# Supplementary Note: Sequential substitutions in a helical minibinder directed at a beta-glucanase from Gammaproteobacteria

The target was a beta-glucanase from Gammaproteobacteria, and the binder was a 65-residue minibinder.

Target sequence: MNKILTFFATALLAIGCSSTLSPQAPATQAPAVLDYGDHTSQTLTTNAWKALIAGNYEHAIKYTEKCAELYEDRARAMQASLKAKAHIDKVHDYWALNDVGTSYFIKGEALTKLGKKNEAVAAYKVVRDELFYAQAWDPKGWFWSPADAAYPKINALSGDF

Starting binder sequence: QDPEDLQNDPEERLTRQRPMMIFFYFQELAELDPDDPEERAAVEKVFKKGMKKFDKQMEKYLAKQ

Structure prediction before any mutation:
């Protein structure tokens, strides 16, 4: 189990999410245009993380959905080519798998913050059950498994809430 | 540039990680008590070590490409 990822992701989300959304009616001055940048999977997942941390959960979801739209077929081909998580020397070969898997995890996080529990569980289940060899880099110095992190998230939404 | 060309360039993909790591570092610093320099120093040490690990891992990966 990836304890470090759970702590890192939880800390970032608690900060960004609880101060922005909790008591407000959605006073929803959406920014005029969502910028997808260069449309690479890396830019899209980075912007999804930034939106999530800023409490812009609907933007986070849109970035993750664009990432899946463009790259999920490649991610699934990469998943199917593996019999285990890639070795650290090869992990970056699987960029689409890693970024789409991470995007489904971020989508689950954002949907949870929006109170959309069934949709959050569905998003987490994609990475847990279908993209489970995805790996992401934690800035503190290790790779983590979005699929492994999704297990406790699904359990909390299904059992405790 | 064409997104597919960027995705096929491993060095380009990996150099984008550093700005994201720096972003997360500043987000974690923003959570700290501004009157606790010891906590700030601990976070800086962890992220500096993480950046060094990433740079070494990236160098090793790119050398095999």
């Amino acid at each position: 189990m990836n304890k470090i990822l759970t702590f890192f992701a939880t800390a970032l989300l608690a900060i960004g999410c609880s101060s922005t959304l909790s008591p407000q009616a959605p006073a929803t001055q959406a920014p005029a245009v969502l910028d997808y940048g260069d449309h690479t999977s890396q830019t899209l997942t980075t912007n999804a993380w930034k939106a999530l941390i800023a409490g812009n959960y609907e933007h986070a979801i849109k970035y993750t959905e664009k990432c899946a739209e463009l790259y999920e077929d490649r991610a699934r081909a990469m998943q199917a080519s593996l019999k285990a998580k890639a070795h650290i020397d090869k992990v970056h070969d699987y960029w689409a798998l890693n970024d789409v898997g991470t995007s489904y995890f971020i989508k689950g996080e954002a949907l949870t913050k929006l109170g959309k529990k069934n949709e959050a569980v569905a998003a987490y289940k994609v990475v847990r059950d279908e993209l489970f060899y995805a790996q992401a880099w934690d800035p503190k110095g290790w790779f983590w498994s979005p699929a492994d992190a999704a297990y406790p998230k699904i359990n909390a939404l299904s059992g405790d809430f | 540039q064409d997104p597919e060309d960027l995705q096929n360039d491993p060095e380009e993909r990996l150099t984008r990680q550093r700005p994201m790591m720096i972003f997360f570092y500043f987000q974690e610093l923003a959570e700290l008590d501004p009157d606790d320099p010891e906590e700030r120093a601990a976070v800086e040490k962890v992220f500096k070590k993480g950046m060094k690990k990433f740079d070494k891992q990236m160098e090793k990966y790119l050398a095999k490409q």

Every structure and every binding outcome described here was computed, and none was measured in the laboratory.

1. The first candidate carried Y61->I on the binder's third helix. In the starting design, which served as the first current lead, Y61 lay against H92 and D93 of the target and hydrogen-bonded to both the side chain and the backbone of D93. The candidate scored below the current lead, which was kept. I61 made only marginal contact with target I88 and H92. Binder R13 gained a salt bridge with target D99, but this did not make up the difference. The likely reason is that isoleucine has neither the aromatic ring nor the hydroxyl of tyrosine, so the hydrogen bonds to D93 could not be kept.

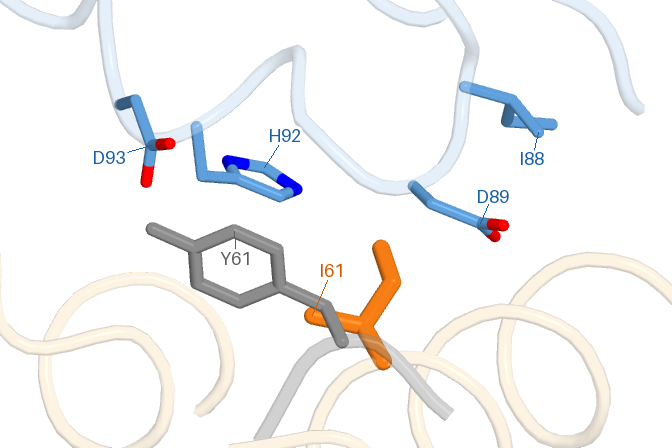
Close-up of binder substitution Y61->I, with the old side chain in gray, the new one in orange and target residues I88, D89, H92 and D93 in blue. Throughout, dashed lines are the polar contacts of just the one model drawn; the text follows the consensus of the predictions, so the two can differ.

2. The next candidate carried G50->N, also on the third helix. G50 of the binder sat at the edge of target residues W137, P139, K140 and G141, with only slight contact to each. The candidate was a far poorer predicted binder than the current lead and was not carried forward. N50 did form a hydrogen bond to the backbone of target K140 and lay against G141, yet the whole binder shifted in its modelled pose. Binder E28 lost its salt bridge with K140, and V46 lost its contact with the same residue. Glycine has no side chain, so the added bulk of asparagine probably forced the shift, at a cost greater than one new hydrogen bond could repay.

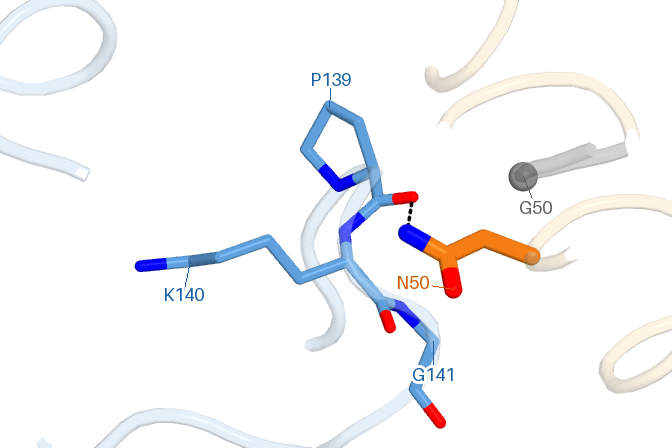
Close-up of binder substitution G50->N, with target residues P139, K140 and G141.

3. This candidate returned to position 61 with Y61->L, again replacing the tyrosine that contacted target H92 and hydrogen-bonded to D93. Predicted affinity fell, and the current lead remained the starting design. L61 had no lasting contact with the target, and binder Q57 also lost its contact with target F143. As with isoleucine, an aliphatic side chain cannot replace tyrosine's hydrogen bonds, which is probably why both substitutions were unfavorable.

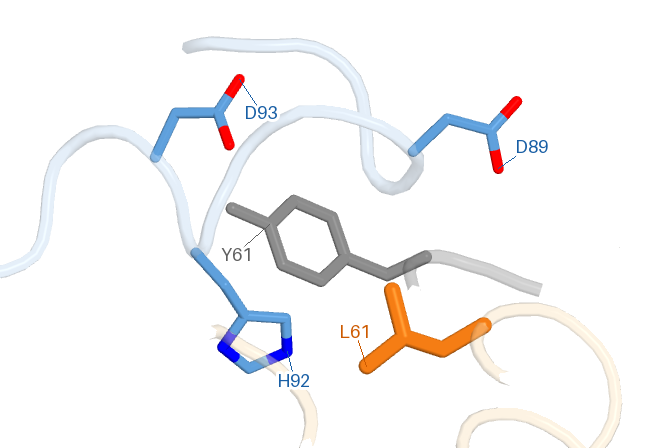
Close-up of binder substitution Y61->L, with target residues D89, H92 and D93.

4. Here the substitution was Q7->D, on the binder's first helix. Q7 touched T40, Y71 and W95 of the target and hydrogen-bonded to the side chains of S41 and Y71. The candidate scored above the current lead and replaced it. D7 gave up Y71 but hydrogen-bonded to the side chain and backbone of target S41 and to the backbone of Q42, while still touching T40 and W95. It also came near target D99, which carries the same negative charge. The gain may reflect the additional hydrogen bonding of the short, charged aspartate around S41 and Q42, which seems to have outweighed that repulsion.

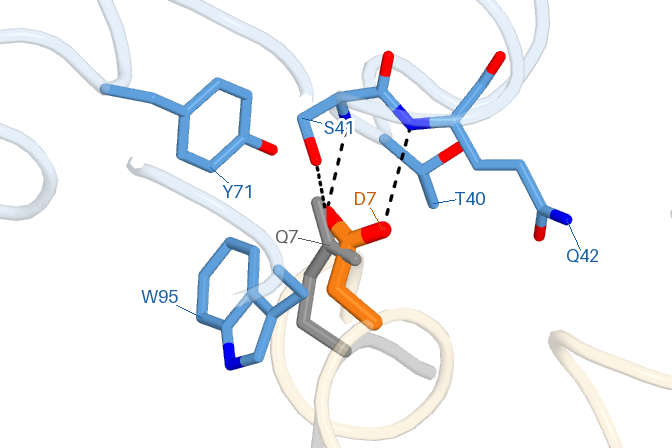
Close-up of binder substitution Q7->D, with target residues T40, S41, Q42, Y71 and W95.

5. Four substitutions were made together: E4->Q and N8->L on the first helix, F23->W on the second and F54->R on the third. In the current lead, E4 formed a salt bridge with target R74, N8 contacted and hydrogen-bonded to W95, F23 lay against K50, and F54 lay against W137. The candidate was predicted to bind far more weakly, so the current lead stood. No reliable placement of the binder was obtained, and new contacts therefore cannot be described. Losing the negative charge opposite R74 and putting a charged side chain where F54 had met W137 are both plausible contributors, but the four effects cannot be separated.

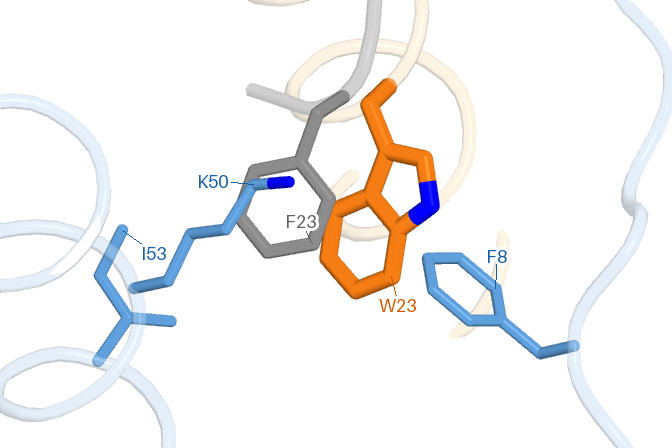
Close-up of binder substitution F23->W, with the variant laid onto the earlier design's pose and target residues F8, K50 and I53 shown.

6. The sixth candidate carried Q57->H on the third helix. Q57 touched I88, W137 and F143 of the target and hydrogen-bonded to H92. The substitution was predicted to be beneficial, and the candidate became the current lead. H57 kept all of these contacts, including the hydrogen bond. Nearby, binder Y61 exchanged its hydrogen bond to the D93 side chain for one to the H92 backbone, and it now reached I88. Since the contacts at position 57 were unchanged in kind, they do not fully explain the gain; an aromatic ring may simply suit a site lined by W137 and F143 better than a flexible amide does.

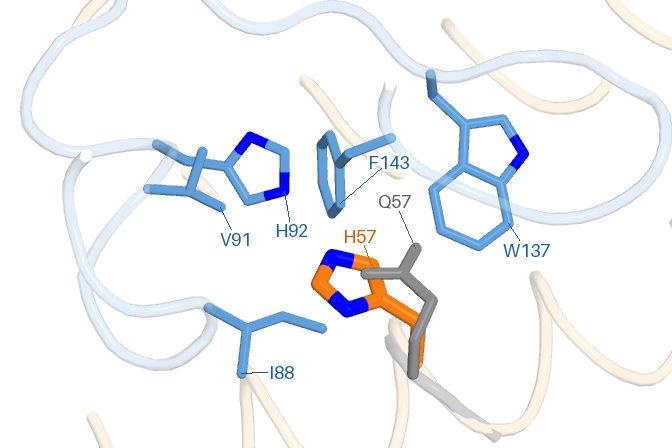
Close-up of binder substitution Q57->H, with the old binder laid onto the new pose and target residues I88, V91, H92, W137 and F143 shown.

7. Q17->E was tried next, on the second helix. Q17 of the binder only grazed target Q42 and W137. The substitution was predicted to be neutral, and the current lead was kept. E17 grazed the same two residues. With so little contact at stake, a change of charge here probably had little to act on.

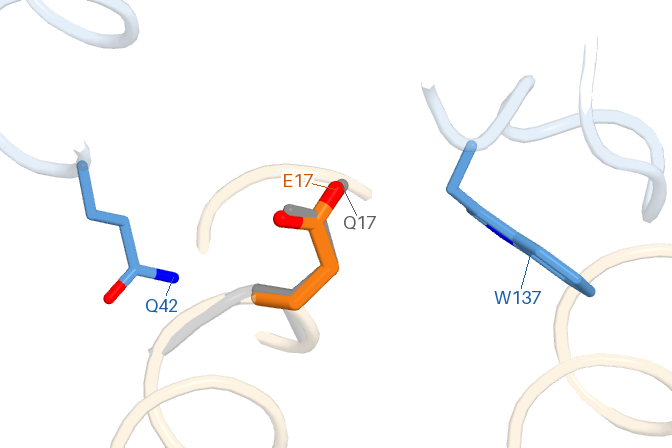
Close-up of binder substitution Q17->E, with target residues Q42 and W137.

8. The following candidate carried F26->E, also on the second helix, where F26 had no lasting contact with the target. Its score was level with that of the current lead, which did not change. E26 likewise made no lasting contact, although neighboring binder Y25 gained a hydrogen bond to the backbone of target P139. The neutral result fits a side chain that takes no direct part in the interface.

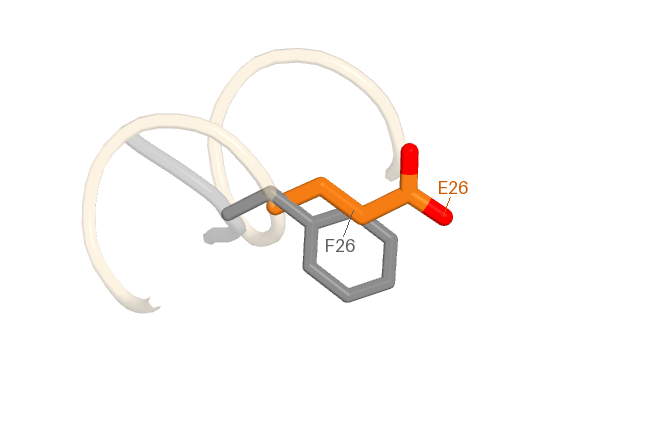
Close-up of binder substitution F26->E, with no target residue close enough to be drawn.

9. Four substitutions were combined: N8->R on the first helix, and M20->L, F24->M and F26->E on the second. N8 contacted and hydrogen-bonded to target W95; M20 lay against T46, W49 and K50; F24 lay against W49, I53 and P139; and F26 had no lasting contact. The candidate was a better predicted binder and became the current lead. R8 still lay against W95 but without the hydrogen bond, L20 kept T46 and W49, and M24 kept its earlier contacts and added target F8. Binder E31 also came to rest on target I15. F26->E had been neutral alone, so the gain probably came from the other three, whose shares are unknown; the extra nonpolar contact made by M24 is one possible source.

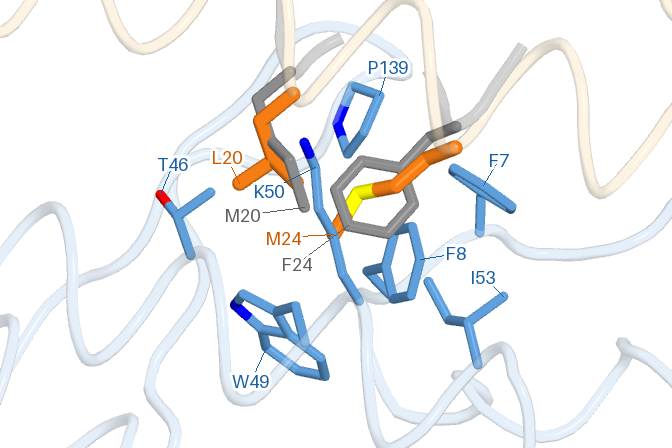
Close-up of binder substitutions F24->M and M20->L, with target residues F7, F8, T46, W49, K50, I53 and P139.

10. E12->L was then placed on the second helix, where E12 made only slight contact with target Q42. Predicted affinity was unchanged, and the current lead stayed in place. L12 made the same slight contact. Around it, binder R16 lost a hydrogen bond to target T40 but came to rest on Q42, and L6 reached D38. Position 12 appears too peripheral for its polarity to matter much.

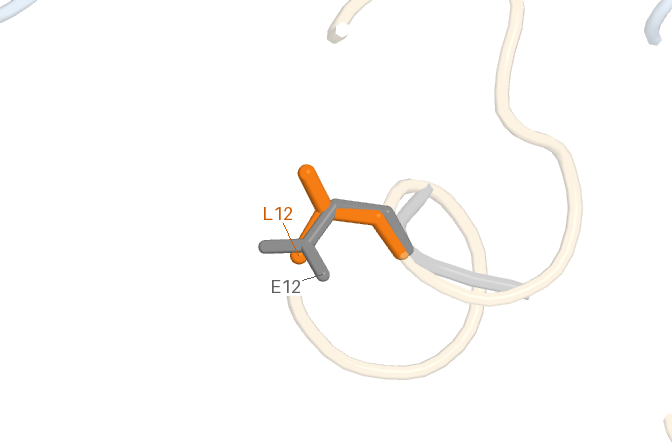
Close-up of binder substitution E12->L, with no target residue close enough to be drawn.

11. The substitution R16->I removed a charged side chain from the second helix. R16 of the binder formed a salt bridge with target D38 and hydrogen-bonded to T40 and T43. The candidate was predicted to bind more weakly than the current lead, which was retained. I16 lay against target Q42 and T46 instead. An isoleucine cannot pair with the negative charge of D38, and its nonpolar contacts probably did not compensate for that loss.

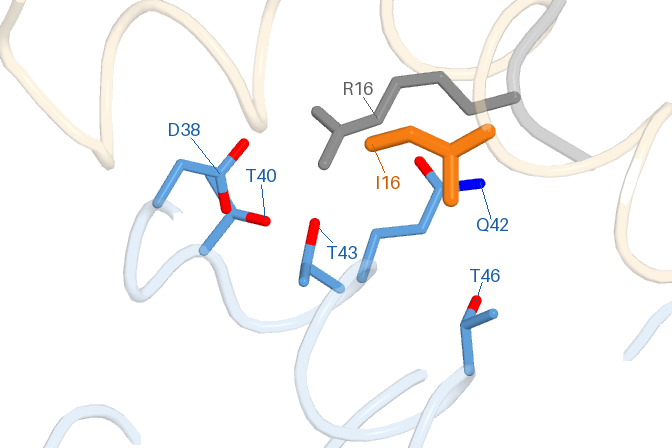
Close-up of binder substitution R16->I, with target residues D38, T40, Q42, T43 and T46.

12. F23->Y was a small change on the second helix, where F23 lay against target K50 and I53. It was predicted to be neutral, and the current lead was unaltered. Y23 made the same two contacts. Tyrosine keeps the aromatic ring, and its added hydroxyl found no new partner on the target, which is consistent with the result.

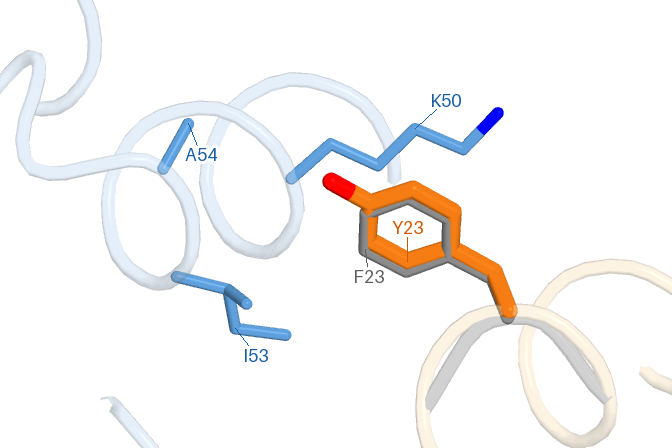
Close-up of binder substitution F23->Y, with target residues K50, I53 and A54.

13. This candidate combined E4->D on the first helix, R16->G and E31->D on the second, and Y61->L on the third. E4 touched Y71, R74 and W95 of the target and formed a salt bridge with R74; R16 was paired with D38 and hydrogen-bonded to T40 and T43; E31 lay against I15; and Y61 touched I88, D89, K90 and H92, with a hydrogen bond to the H92 backbone. The candidate scored far below the current lead and was set aside. D4 had no lasting contact, G16 and D31 had only slight ones, and L61 kept H92 alone. The modelled pose also shifted. The loss of two salt bridges probably contributed, though the share of each substitution cannot be assigned.

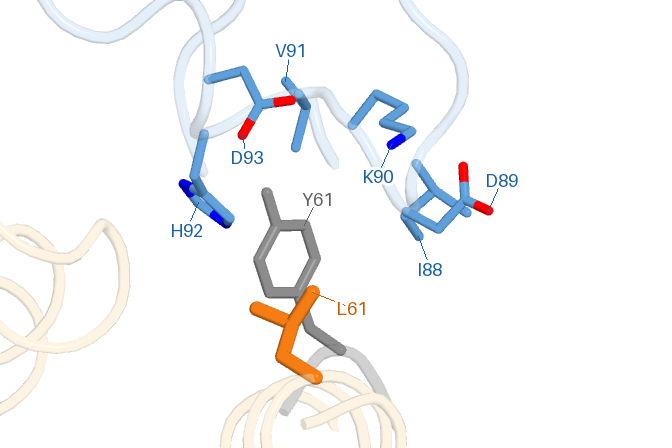
Close-up of binder substitution Y61->L, with target residues I88, D89, K90, V91, H92 and D93.

14. Q17->E was tested again, now on the newer lead, where Q17 still only brushed target Q42 and W137. Once more the effect was predicted to be neutral, and the current lead was kept. E17 settled somewhat more firmly against W137. A charged side chain probably gains little from an aromatic neighbor of this kind.

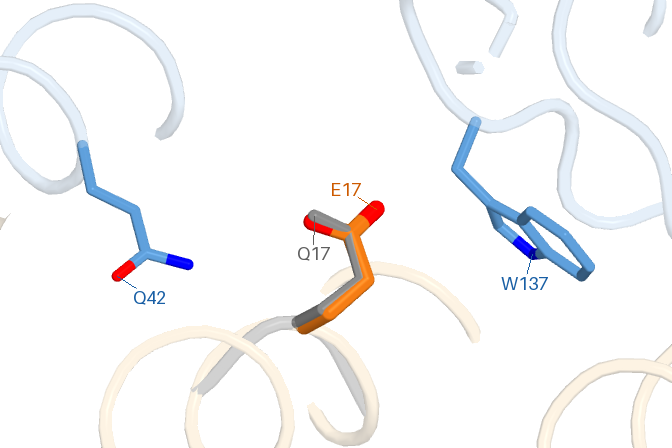
Close-up of binder substitution Q17->E, with target residues Q42 and W137.

15. E12->I revisited position 12, where E12 made slight contact with target Q42. The candidate neither rose above nor fell below the current lead, which remained in place. I12 made the same slight contact, and R16 of the binder again gave up its hydrogen bond to target T40 while gaining contact with Q42. Like leucine before it, isoleucine probably had too little of the target within reach to matter.

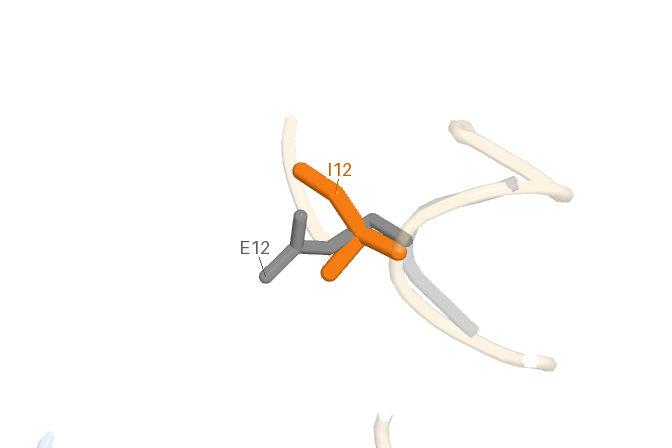
Close-up of binder substitution E12->I, with no target residue close enough to be drawn.

16. Four substitutions were joined: D7->N on the first helix, and Q17->M, Q27->A and E31->K on the second. D7 held target S41 and the Q42 backbone through hydrogen bonds and sat near D99; Q17 grazed Q42 and W137; Q27 lay against I15 and I53; and E31 lay against I15. Together they were predicted to be neutral, so the current lead did not change. N7 kept its hydrogen bonds to S41, lost the one to Q42 and gained one to Y71. M17 lay against target H92 and W137, A27 nearly lost its contact, and K31 added a hydrogen bond to the A14 backbone. Small gains and losses may have cancelled, so the result does not show that each change is harmless alone.

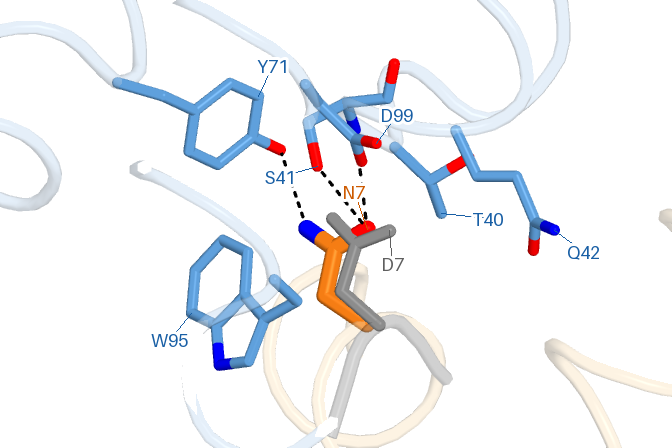
Close-up of binder substitution D7->N, with target residues T40, S41, Q42, Y71, W95 and D99.

17. This candidate combined F23->Y and M24->L on the second helix with H57->Q and Y61->W on the third. F23 lay against target K50 and I53; M24 against F8, W49, I53 and P139; H57 against I88, W137 and F143, with a hydrogen bond to H92; and Y61 against I88, D89, K90 and H92, with a hydrogen bond to the H92 backbone. The candidate was a far poorer predicted binder, and the current lead was retained. Y23 kept its contacts, but L24 kept only P139, Q57 kept only I88, and W61 kept only H92. F23->Y had been neutral alone, so the fall probably reflects contact lost at one or more of the other three positions.

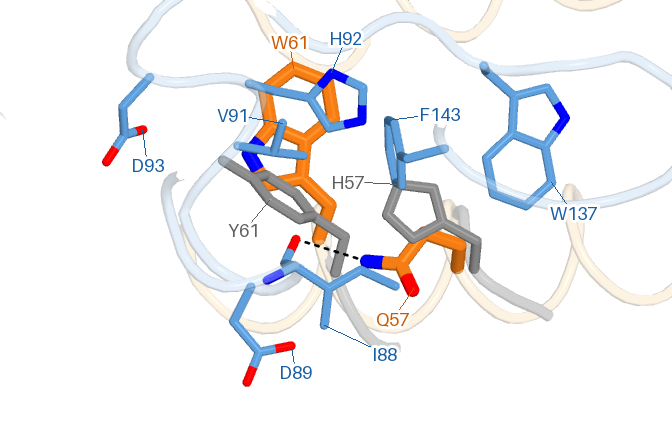
Close-up of binder substitutions Y61->W and H57->Q, with target residues I88, D89, V91, H92, D93, W137 and F143.

The best design overall was therefore candidate 9, which scored far above the starting design. It differed from the start by Q7->D, N8->R, M20->L, F24->M, F26->E and Q57->H.

Final binder sequence: QDPEDLDRDPEERLTRQRPLMIFMYEQELAELDPDDPEERAAVEKVFKKGMKKFDKHMEKYLAKQ

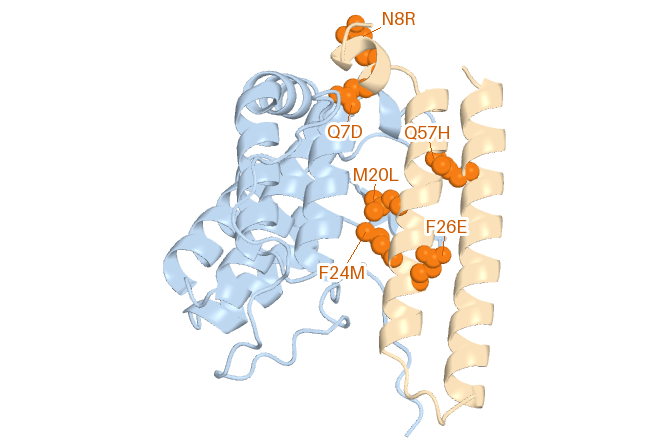
The whole final complex, with the target in pale blue, the binder in pale orange and the side chains that differ from the start as orange spheres.

Taken together, the predictions favor a binder that meets this target with a particular side chain at each of a few positions. At binder position 61, facing target I88 to D93, they favor tyrosine: isoleucine and leucine were each worse alone, while tryptophan was seen only in a poor combination. At position 57, beside target W137, F143 and H92, histidine was preferred to glutamine. At position 7, a short polar side chain suits S41 and Q42; aspartate outscored glutamine, and asparagine was tolerated in a neutral combination. At position 16, arginine is favored opposite the negative charge of D38.

Other preferences are less certain. Arginine at 8, leucine at 20 and methionine at 24 improved the design as a group, against a largely nonpolar surface that includes W95, W49 and I53, but none was tested alone. Glutamate at 4, opposite R74, and phenylalanine at 54, against W137, were replaced only in combinations that scored far worse. Position 23 accepted phenylalanine or tyrosine.

The predictions advise against adding bulk at G50, against aliphatic side chains at 61 and against removing the charge at 16. Positions 12, 17 and 26 lie at or beyond the edge of the interface, and single substitutions there made no predicted difference, which leaves them open to choices made for other reasons, such as solubility.